# An antibody Fv against a putative pterin-4-alpha-carbinolamine dehydratase

A surface rich in lysine poses a mixed chemical problem: each side chain offers a hydrocarbon stem to cover, but ends in a charge that needs water or a polar partner. The site considered here, on a putative pterin-4-alpha-carbinolamine dehydratase, spreads such lysines over helices and loops, among amides, acids and nonpolar residues.

Target sequence: MSTLTVDELVRKKCSPCEGGIPPVPADEARALLTHIEGWKLADDGTRIKRSWTAKNFMAAIDFFNKVAELAEQDGHHPDLHLEGYRNVSIELWTHAIGGLSENDFILAAKINQLPIKIKK

Starting design: VH: QVQLQQSGAELMNPGASVKISCKSTGYPVEYQYIEWVKQRPGHGLEWMGEILAIVNERNHNEKFKGKAIFTADASSNTAYMELSSLTSEDSAVYYCARAPVGTYDYLAYWGQGTLVTVSA VL: DVLMTQTPLSLPVSLGDQASISCRSSQTLLYDDDYDDLEWYLQKPGQSPKLLIYKASNRESGVPDRVSGSGSGTDFTLKISRVEAEDLGVYYCFQTFSLPLTFGGGTKLEIK

The two are predicted to dock like this:
Amino acid sequence: MSTLTVDELVRKKCSPCEGGIPPVPADEARALLTHIEGWKLADDGTRIKRSWTAKNFMAAIDFFNKVAELAEQDGHHPDLHLEGYRNVSIELWTHAIGGLSENDFILAAKINQLPIKIKK
Amino acid sequence: QVQLQQSGAELMNPGASVKISCKSTGYPVEYQYIEWVKQRPGHGLEWMGEILAIVNERNHNEKFKGKAIFTADASSNTAYMELSSLTSEDSAVYYCARAPVGTYDYLAYWGQGTLVTVSA
Amino acid sequence: DVLMTQTPLSLPVSLGDQASISCRSSQTLLYDDDYDDLEWYLQKPGQSPKLLIYKASNRESGVPDRVSGSGSGTDFTLKISRVEAEDLGVYYCFQTFSLPLTFGGGTKLEIK
Repeated sequence: MSTLTVDELVRKKCSPCEGGIPPVPADEARALLTHIEGWKLADDGTRIKRSWTAKNFMAAIDFFNKVAELAEQDGHHPDLHLEGYRNVSIELWTHAIGGLSENDFILAAKINQLPIKIKK
Repeated sequence: QVQLQQSGAELMNPGASVKISCKSTGYPVEYQYIEWVKQRPGHGLEWMGEILAIVNERNHNEKFKGKAIFTADASSNTAYMELSSLTSEDSAVYYCARAPVGTYDYLAYWGQGTLVTVSA
Repeated sequence: DVLMTQTPLSLPVSLGDQASISCRSSQTLLYDDDYDDLEWYLQKPGQSPKLLIYKASNRESGVPDRVSGSGSGTDFTLKISRVEAEDLGVYYCFQTFSLPLTFGGGTKLEIK
């Protein structure tokens, strides 16, 4: 099995995902995540999540605005969480299949490229 | 390894426009801010503005708003700056620069500079 | 805009001297006891600027130990403990705390 690289993932565009396609298996998800820094697979294998502590509230909001623009361009939308004014987390999954699709890994790899000011 | 290669020197007439290129090797140019910096002969460095092309974000030093236009082309991995309505005040070396992936401010990579000379 | 004031404008030295360059910002570059959004660059004659220091005190890879940055808030210092020929050129501080991003006016380190 060929494992997609970060360079390959960031050059792809998300495509519509319709029901009936099997979710990415947990073992394949873990293999992809070895290349995609900071994202963790949920215990049930249906989601991936990464967290950041932004420098401040405006750094968190600025980062979310960049993620939002990227998500709109690709037509694939993450769950965005902001807690404690600067604690950012992002979850990715594909509603149509109730689990992970290639789109979730494409967007995770792209999100990792975006600039964010992190707390020291 | 990331390198930024700029287009060659330009000798321009007053009132003309010039487009300076900044080709990035390796990493996709659209995922990081490309900073543009002006240096007139015998003067210091002056920040002109920046582009984060993947999310269609541009920030200008107000002094250069209307003078400089920032673009990028993902297929050629090249950022551009176009200067319009050239005057002798535009005679300078122009640099492009960027940070490492995922960071905001550490301009670790600089182009070699493009000399623009506007004739009197 | 954040005004960045460097002193001195010119710093003549002999090789082996210690050099000290000051950078002052018109407002704090530090948020909530985090790091300062302040960098130092060296431009040698005929070359592009080169990053030396980021976050006020962190040395970029390949920058020798004799070059150090210090300070916080509004007052920053770059020091060179024993000046060598490769250290000559113009030093710029640069703030990334707020737009527009701004450079200091530069300090030319040159031989007496």

Binder residues carry the prefix VH or VL, and residues without a prefix belong to the target. Numbering runs sequentially along each chain and follows no antibody convention. All structures and binding outcomes here are model predictions, and experiments might show otherwise.

Design 1. VH Leu52→Glu puts an acid in CDR-H2, where the leucine rests against Lys66 and Pro115. The replacement is predicted to leave a far weaker binder, and the starting design is retained. No reliable arrangement of the complex emerges, so new contacts cannot be assigned. A nearby lysine apparently does not compensate for turning a nonpolar contact into a charged one.

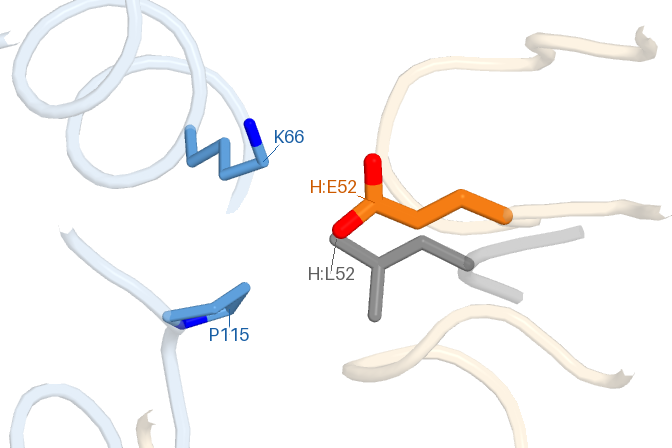
VH Leu52→Glu with Lys66 and Pro115, showing the old side chain in gray, the new one in orange and target residues in blue. The close-ups each come from a single predicted structure, whose polar contacts are dashed; some don't hold up in repeat predictions, and the text doesn't count them.

Design 2. VL Asp32→Met replaces a CDR-L1 carboxylate that hydrogen-bonds to Tyr85 and forms a salt bridge with Arg86. Computed binding stays about where it was, and the replacement is not kept. Methionine only grazes Tyr85. The lost polar contacts may bring little net gain, as often happens when water competes for the same groups.

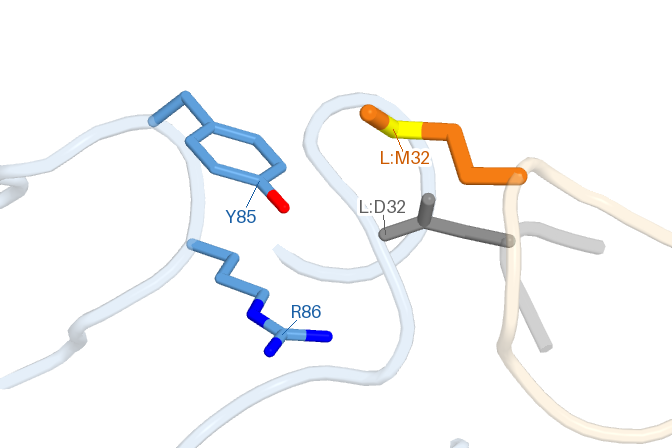
VL Asp32→Met beside the target's Tyr85 and Arg86.

Design 3. VL Tyr31→Phe removes the hydroxyl from a CDR-L1 ring that lies against Asn56. Predicted binding is worse than that of the best design so far, so tyrosine stays. Phenylalanine still lies against Asn56, and the contacts do not explain the loss. A wholly nonpolar ring may be less suited to these polar surroundings.

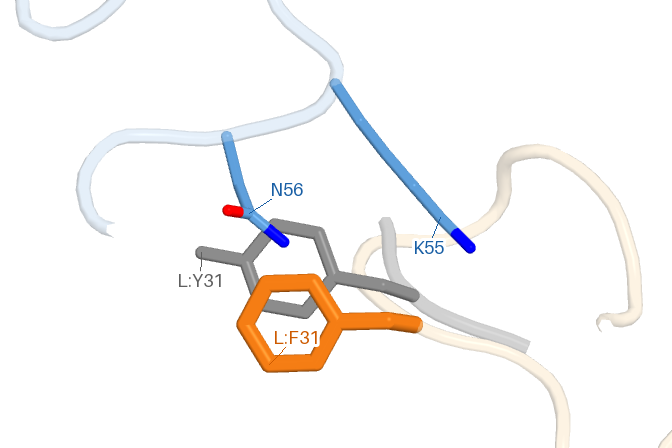
VL Tyr31→Phe with the target's Lys55 and Asn56.

Design 4. VH Tyr27→Thr shortens a CDR-H1 residue that only brushes Gln113. The exchange is expected to give a stronger binder, and this becomes the best design so far. Threonine makes no lasting contact with the target, and VH Tyr31 loses its packing against Val10. Since no new contact accounts for the gain, an indirect effect on loop shape is possible.

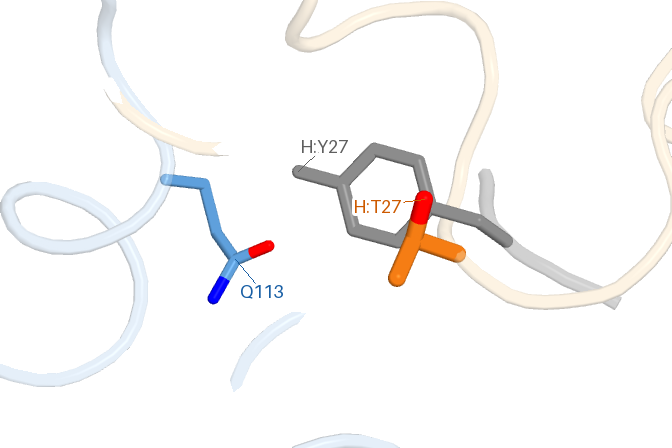
VH Tyr27→Thr and the target's Gln113.

Design 5. VH Asp105→Ser removes a CDR-H3 acid that lies against Lys117 and pairs with its charge. Modelled binding is essentially unchanged, and aspartate is retained. Serine does not steadily engage the target. The salt bridge may be dispensable because Lys117 has other partners, the VL Asp37 carboxylate and the VL Thr96 backbone.

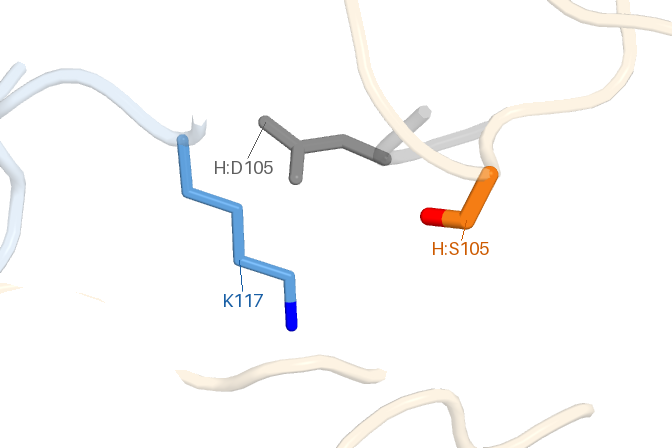
VH Asp105→Ser and the target's Lys117.

Design 6. VH Pro28→Arg in CDR-H1 comes together with VH Ile54→Ala in CDR-H2. The proline skims Val10 and Arg11, while the isoleucine leans on Leu70 and hydrogen-bonds through its backbone to Gln73. Predicted binding surpasses that of the best design so far, and both replacements are carried forward. Arginine settles against Val10 despite the like charge of nearby Arg11, and VH Tyr31 regains its packing on Val10. Alanine gives up Leu70 but keeps the backbone bond. Better coverage of Val10 is a plausible reason, although neither replacement can be credited alone.

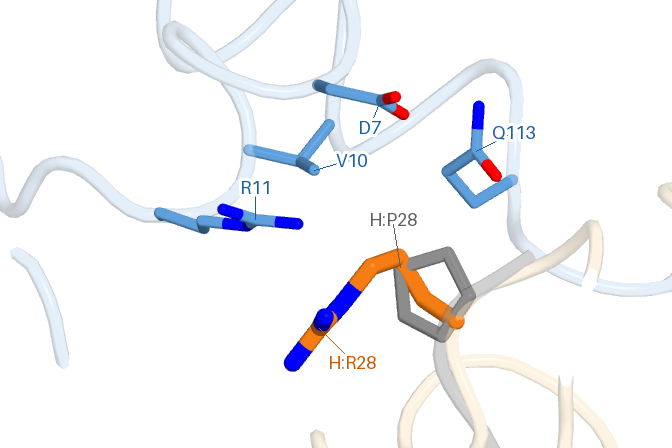
VH Pro28→Arg with the target's Asp7, Val10, Arg11 and Gln113.

Design 7. VH Tyr104→Ala removes a CDR-H3 phenol that hydrogen-bonds to Asp62 and Lys66 and covers Pro115, Ile116 and Lys117. The result is a stronger predicted binder, which becomes the best design so far. Alanine keeps only the contact with Lys117. The backbone bond from VH Gly102 to Ile116 also disappears, as do the contacts of VL Asp34 with Lys119 and the Lys120 backbone. These losses do not explain an improvement, but the ring may have cost more in crowding or desolvation than its contacts repaid.

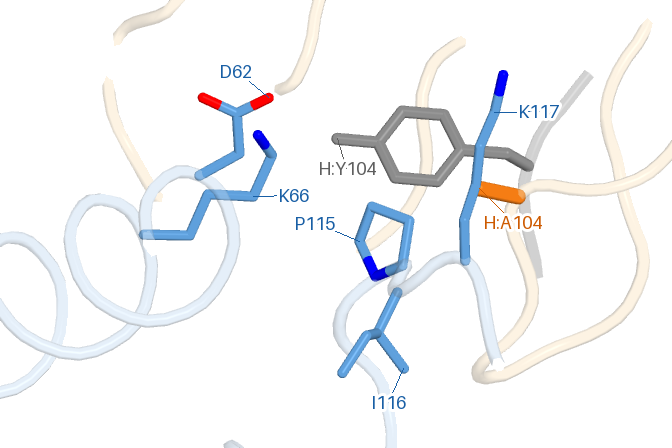
VH Tyr104→Ala with the target's Asp62, Lys66, Pro115, Ile116 and Lys117.

Design 8. VL Asp37→Leu exchanges a CDR-L1 acid, salt-bridged to Lys55 and Lys117, for a hydrocarbon of similar shape. Computed binding gets far worse, and aspartate stays. Leucine scarcely reaches Lys117. VL Tyr31 picks up contacts with Lys55, Asn56 and Lys117, but hydrogen bonds are lost from VL Tyr35 to Lys55 and Ile118, and from VH Gly102 to Gln113. The likely penalty is that the lysines remain covered without this countercharge, which unsettles the neighboring contacts.

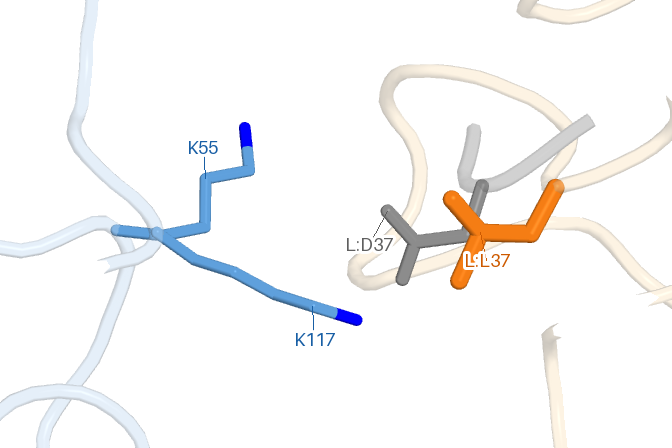
VL Asp37→Leu with the target's Lys55 and Lys117.

Design 9. VH Ala104→Ile adds a branched side chain where alanine touches only Lys117. Binding is predicted to be worse than that of the best design so far, and alanine is kept. Isoleucine reaches Pro115 as well as Lys117, while VH Gln32 and VL Asp34 gain hydrogen bonds to the backbones of Gln113 and Lys120, respectively. As with tyrosine, bulk here seems to carry a cost that the added contacts do not reveal.

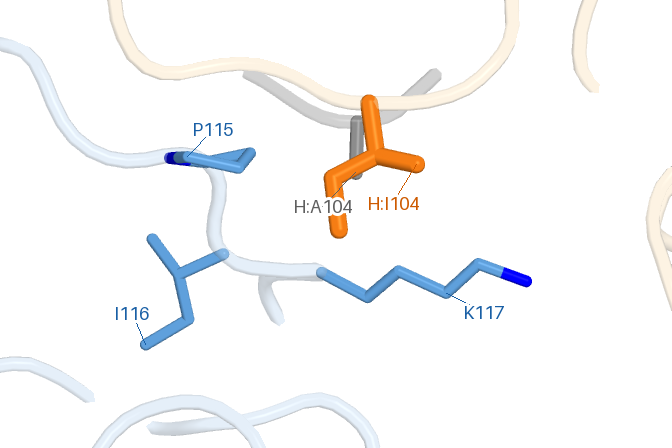
VH Ala104→Ile beside the target's Pro115, Ile116 and Lys117.

Design 10. VH Leu52→Arg brings a long, basic side chain to the position that meets Lys66 and Pro115. The modelled binder is far weaker, so leucine remains. The complex has no dependable geometry from which to read contacts. Repulsion from Lys66 could contribute, but the similar result with glutamate suggests that this spot favors nonpolar packing over a charge of either sign.

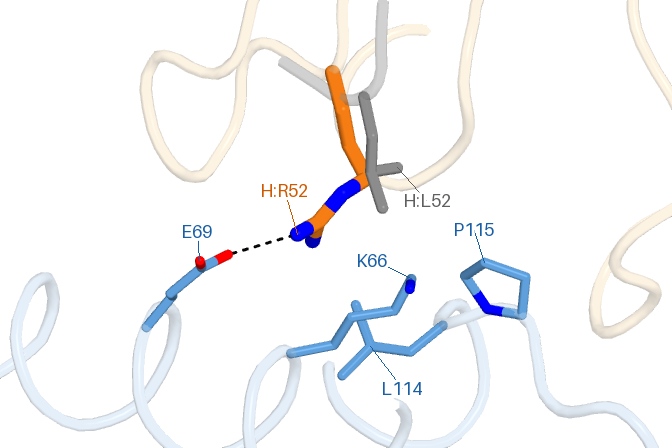
VH Leu52→Arg with the target's Lys66, Glu69, Leu114 and Pro115.

Design 11. VH Ala104→Pro constrains the CDR-H3 backbone where alanine meets Lys117. Expected binding holds at about the same level, and alanine is retained. Proline lies along Pro115, Ile116 and Lys117. The backbone bond of VH Gly102 moves from Gln113 to Ile116, and VL Asp34 takes over from VL Tyr35 against Lys119. A compact ring appears to fit where larger side chains fare less well.

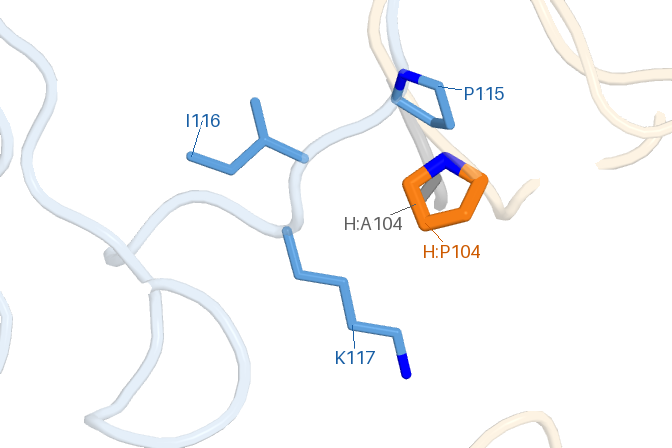
VH Ala104→Pro beside the target's Pro115, Ile116 and Lys117.

Design 12. VH Thr103→Gly and VH Ala104→Met alter adjacent CDR-H3 residues. The threonine lightly touches Leu114, Pro115 and Ile116, and the alanine rests on Lys117. Predicted binding falls below that of the best design so far, and neither replacement is kept. Glycine just brushes Pro115, while methionine contacts Pro115 and Lys117. VH Gln32 and VL Asp34 gain contacts, but VH Gly102 loses its bond to Gln113. Methionine's bulk, glycine's flexibility or both could be responsible.

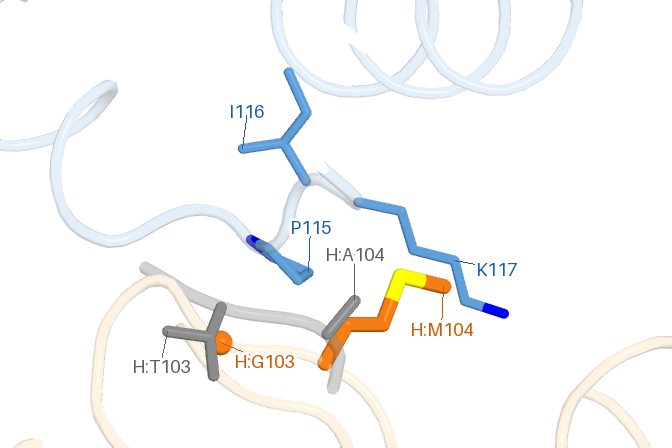
VH Thr103→Gly and VH Ala104→Met with the target's Pro115, Ile116 and Lys117.

Design 13. VH Val55→Tyr enlarges a CDR-H2 residue seated against the helix bearing Lys66 and Glu69. The replacement is predicted to make a far weaker binder, and valine stays. Tyrosine keeps those contacts, reaches Leu114 and hydrogen-bonds to the Lys66 backbone, while VL makes new contacts with Lys55 and Lys119. However, VH Arg28 leaves Arg11, and VH Tyr31 loses its packing and hydrogen bond with Val10. The ring probably acts as a wedge, shifting CDR-H1 away from that patch.

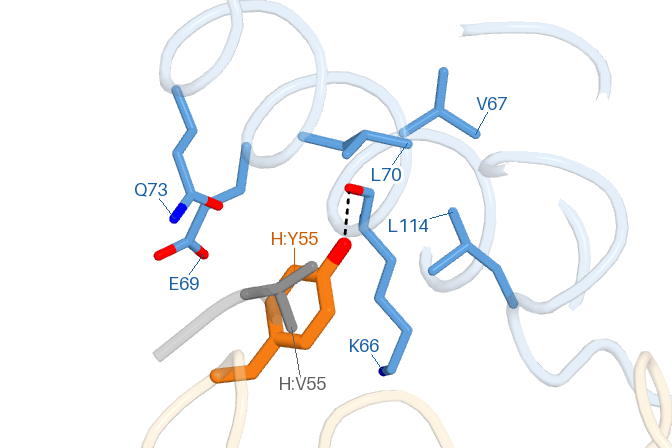
VH Val55→Tyr with target residues including Lys66, Glu69 and Leu114.

Design 14. VL Tyr31→Asn puts a small amide in place of the ring that rests on Asn56. Computed binding stays roughly where it was, and tyrosine is retained. Asparagine makes only glancing contact with Asn56. Taken with the phenylalanine result, this suggests that a polar group matters more here than aromatic surface.

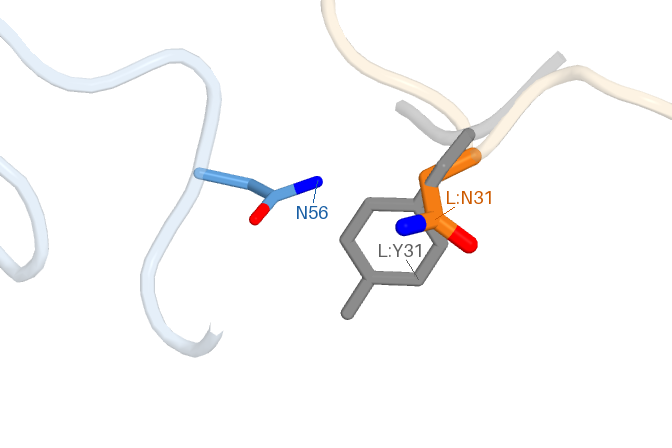
VL Tyr31→Asn and the target's Asn56.

Design 15. VH Gly102→Leu adds a side chain where the CDR-H3 backbone hydrogen-bonds to that of Gln113. Modelled binding is far worse than that of the best design so far, so glycine remains. Leucine presses against Gln113, its backbone bonds to Ile116 instead, and VH Thr103 meets Ile118. Meanwhile VH Arg28 loses Arg11 and VH Tyr31 loses its hold on Val10. Glycine probably permits a close approach that a side chain obstructs.

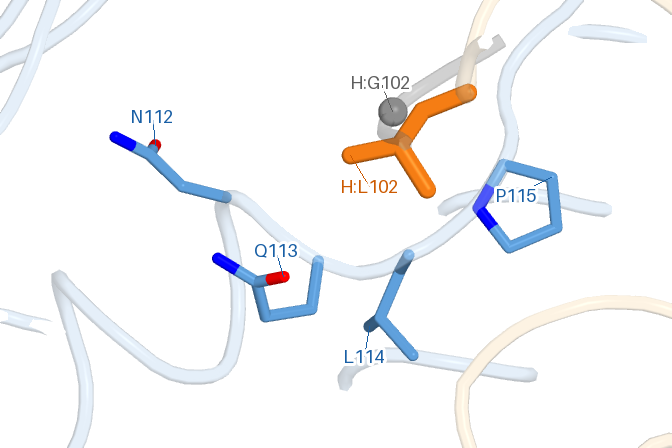
VH Gly102→Leu with the target's Asn112, Gln113, Leu114 and Pro115.

Design 16. VH Tyr31→His is combined with VH Gly102→Pro. The CDR-H1 tyrosine hydrogen-bonds to the Val10 backbone and nestles against Val10, Lys110 and Gln113, while the glycine bonds to the Gln113 backbone. The pair is expected to leave a far weaker binder and is not kept. Histidine still touches Val10 and Gln113 but loses the hydrogen bond and Lys110. Proline rests on Gln113 and bonds through its backbone to Ile116. Despite gains elsewhere, VH Arg28 parts from Val10 and Arg11, and VH Val101 from Gln113. The resemblance to design 15 suggests a similar displacement, though the effects of the replacements cannot be separated.

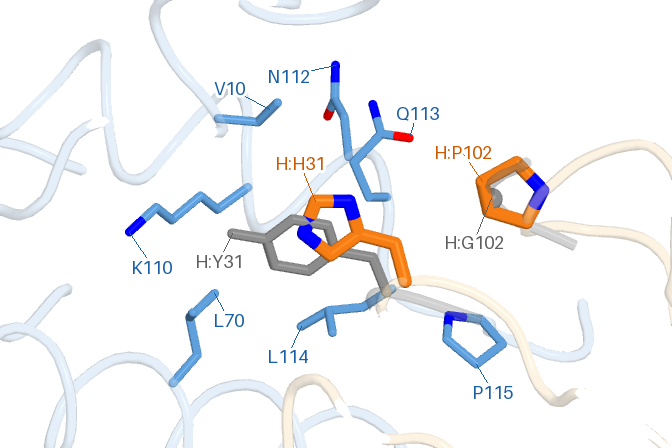
VH Tyr31→His and VH Gly102→Pro with target residues including Val10, Lys110 and Gln113.

The best design overall is design 7, which carries VH Tyr27→Thr, VH Pro28→Arg, VH Ile54→Ala and VH Tyr104→Ala, with VL unchanged. It is predicted to bind far better than the starting design, and its interface is modelled with confidence.

Final design: VH: QVQLQQSGAELMNPGASVKISCKSTGTRVEYQYIEWVKQRPGHGLEWMGEILAAVNERNHNEKFKGKAIFTADASSNTAYMELSSLTSEDSAVYYCARAPVGTADYLAYWGQGTLVTVSA VL: DVLMTQTPLSLPVSLGDQASISCRSSQTLLYDDDYDDLEWYLQKPGQSPKLLIYKASNRESGVPDRVSGSGSGTDFTLKISRVEAEDLGVYYCFQTFSLPLTFGGGTKLEIK

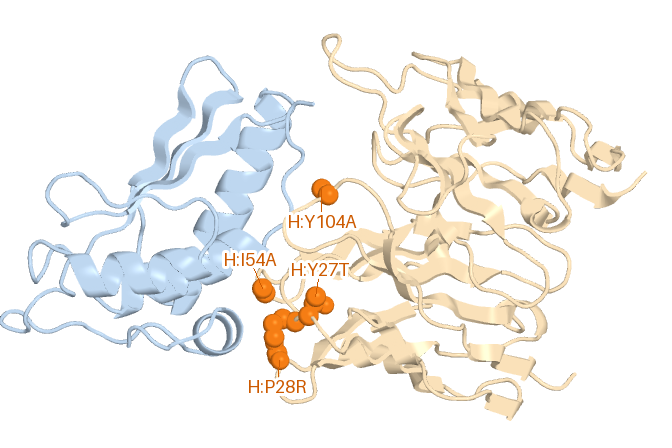
The whole final complex, with the target in pale blue, the binder in pale orange and side chains that differ from the start as orange spheres.

Against this target, the predictions favor an acid at VL 37 to pair with Lys55 and Lys117, and modest nonpolar side chains around Lys66: leucine at VH 52, which also covers Pro115, and valine at VH 55. They favor glycine at VH 102 beside the Gln113 backbone, and a fit that keeps VH Arg28 and VH Tyr31 against Val10. VH Tyr33 and VH Glu57 supply polar partners for Lys66, and VL Tyr35 spans Lys55 and the target's terminal loop, although no replacement tests these residues.

Elsewhere, the predictions favor compact alanine or proline at VH 104, threonine over tyrosine at VH 27, and a polar group at VL 31. The acids at VL 32 and VH 105 each appear dispensable. The changes to avoid are charge at VH 52, a hydrocarbon at VL 37, and added bulk at VH 55, VH 102 or VH 104, where new local contacts can accompany weaker predicted binding.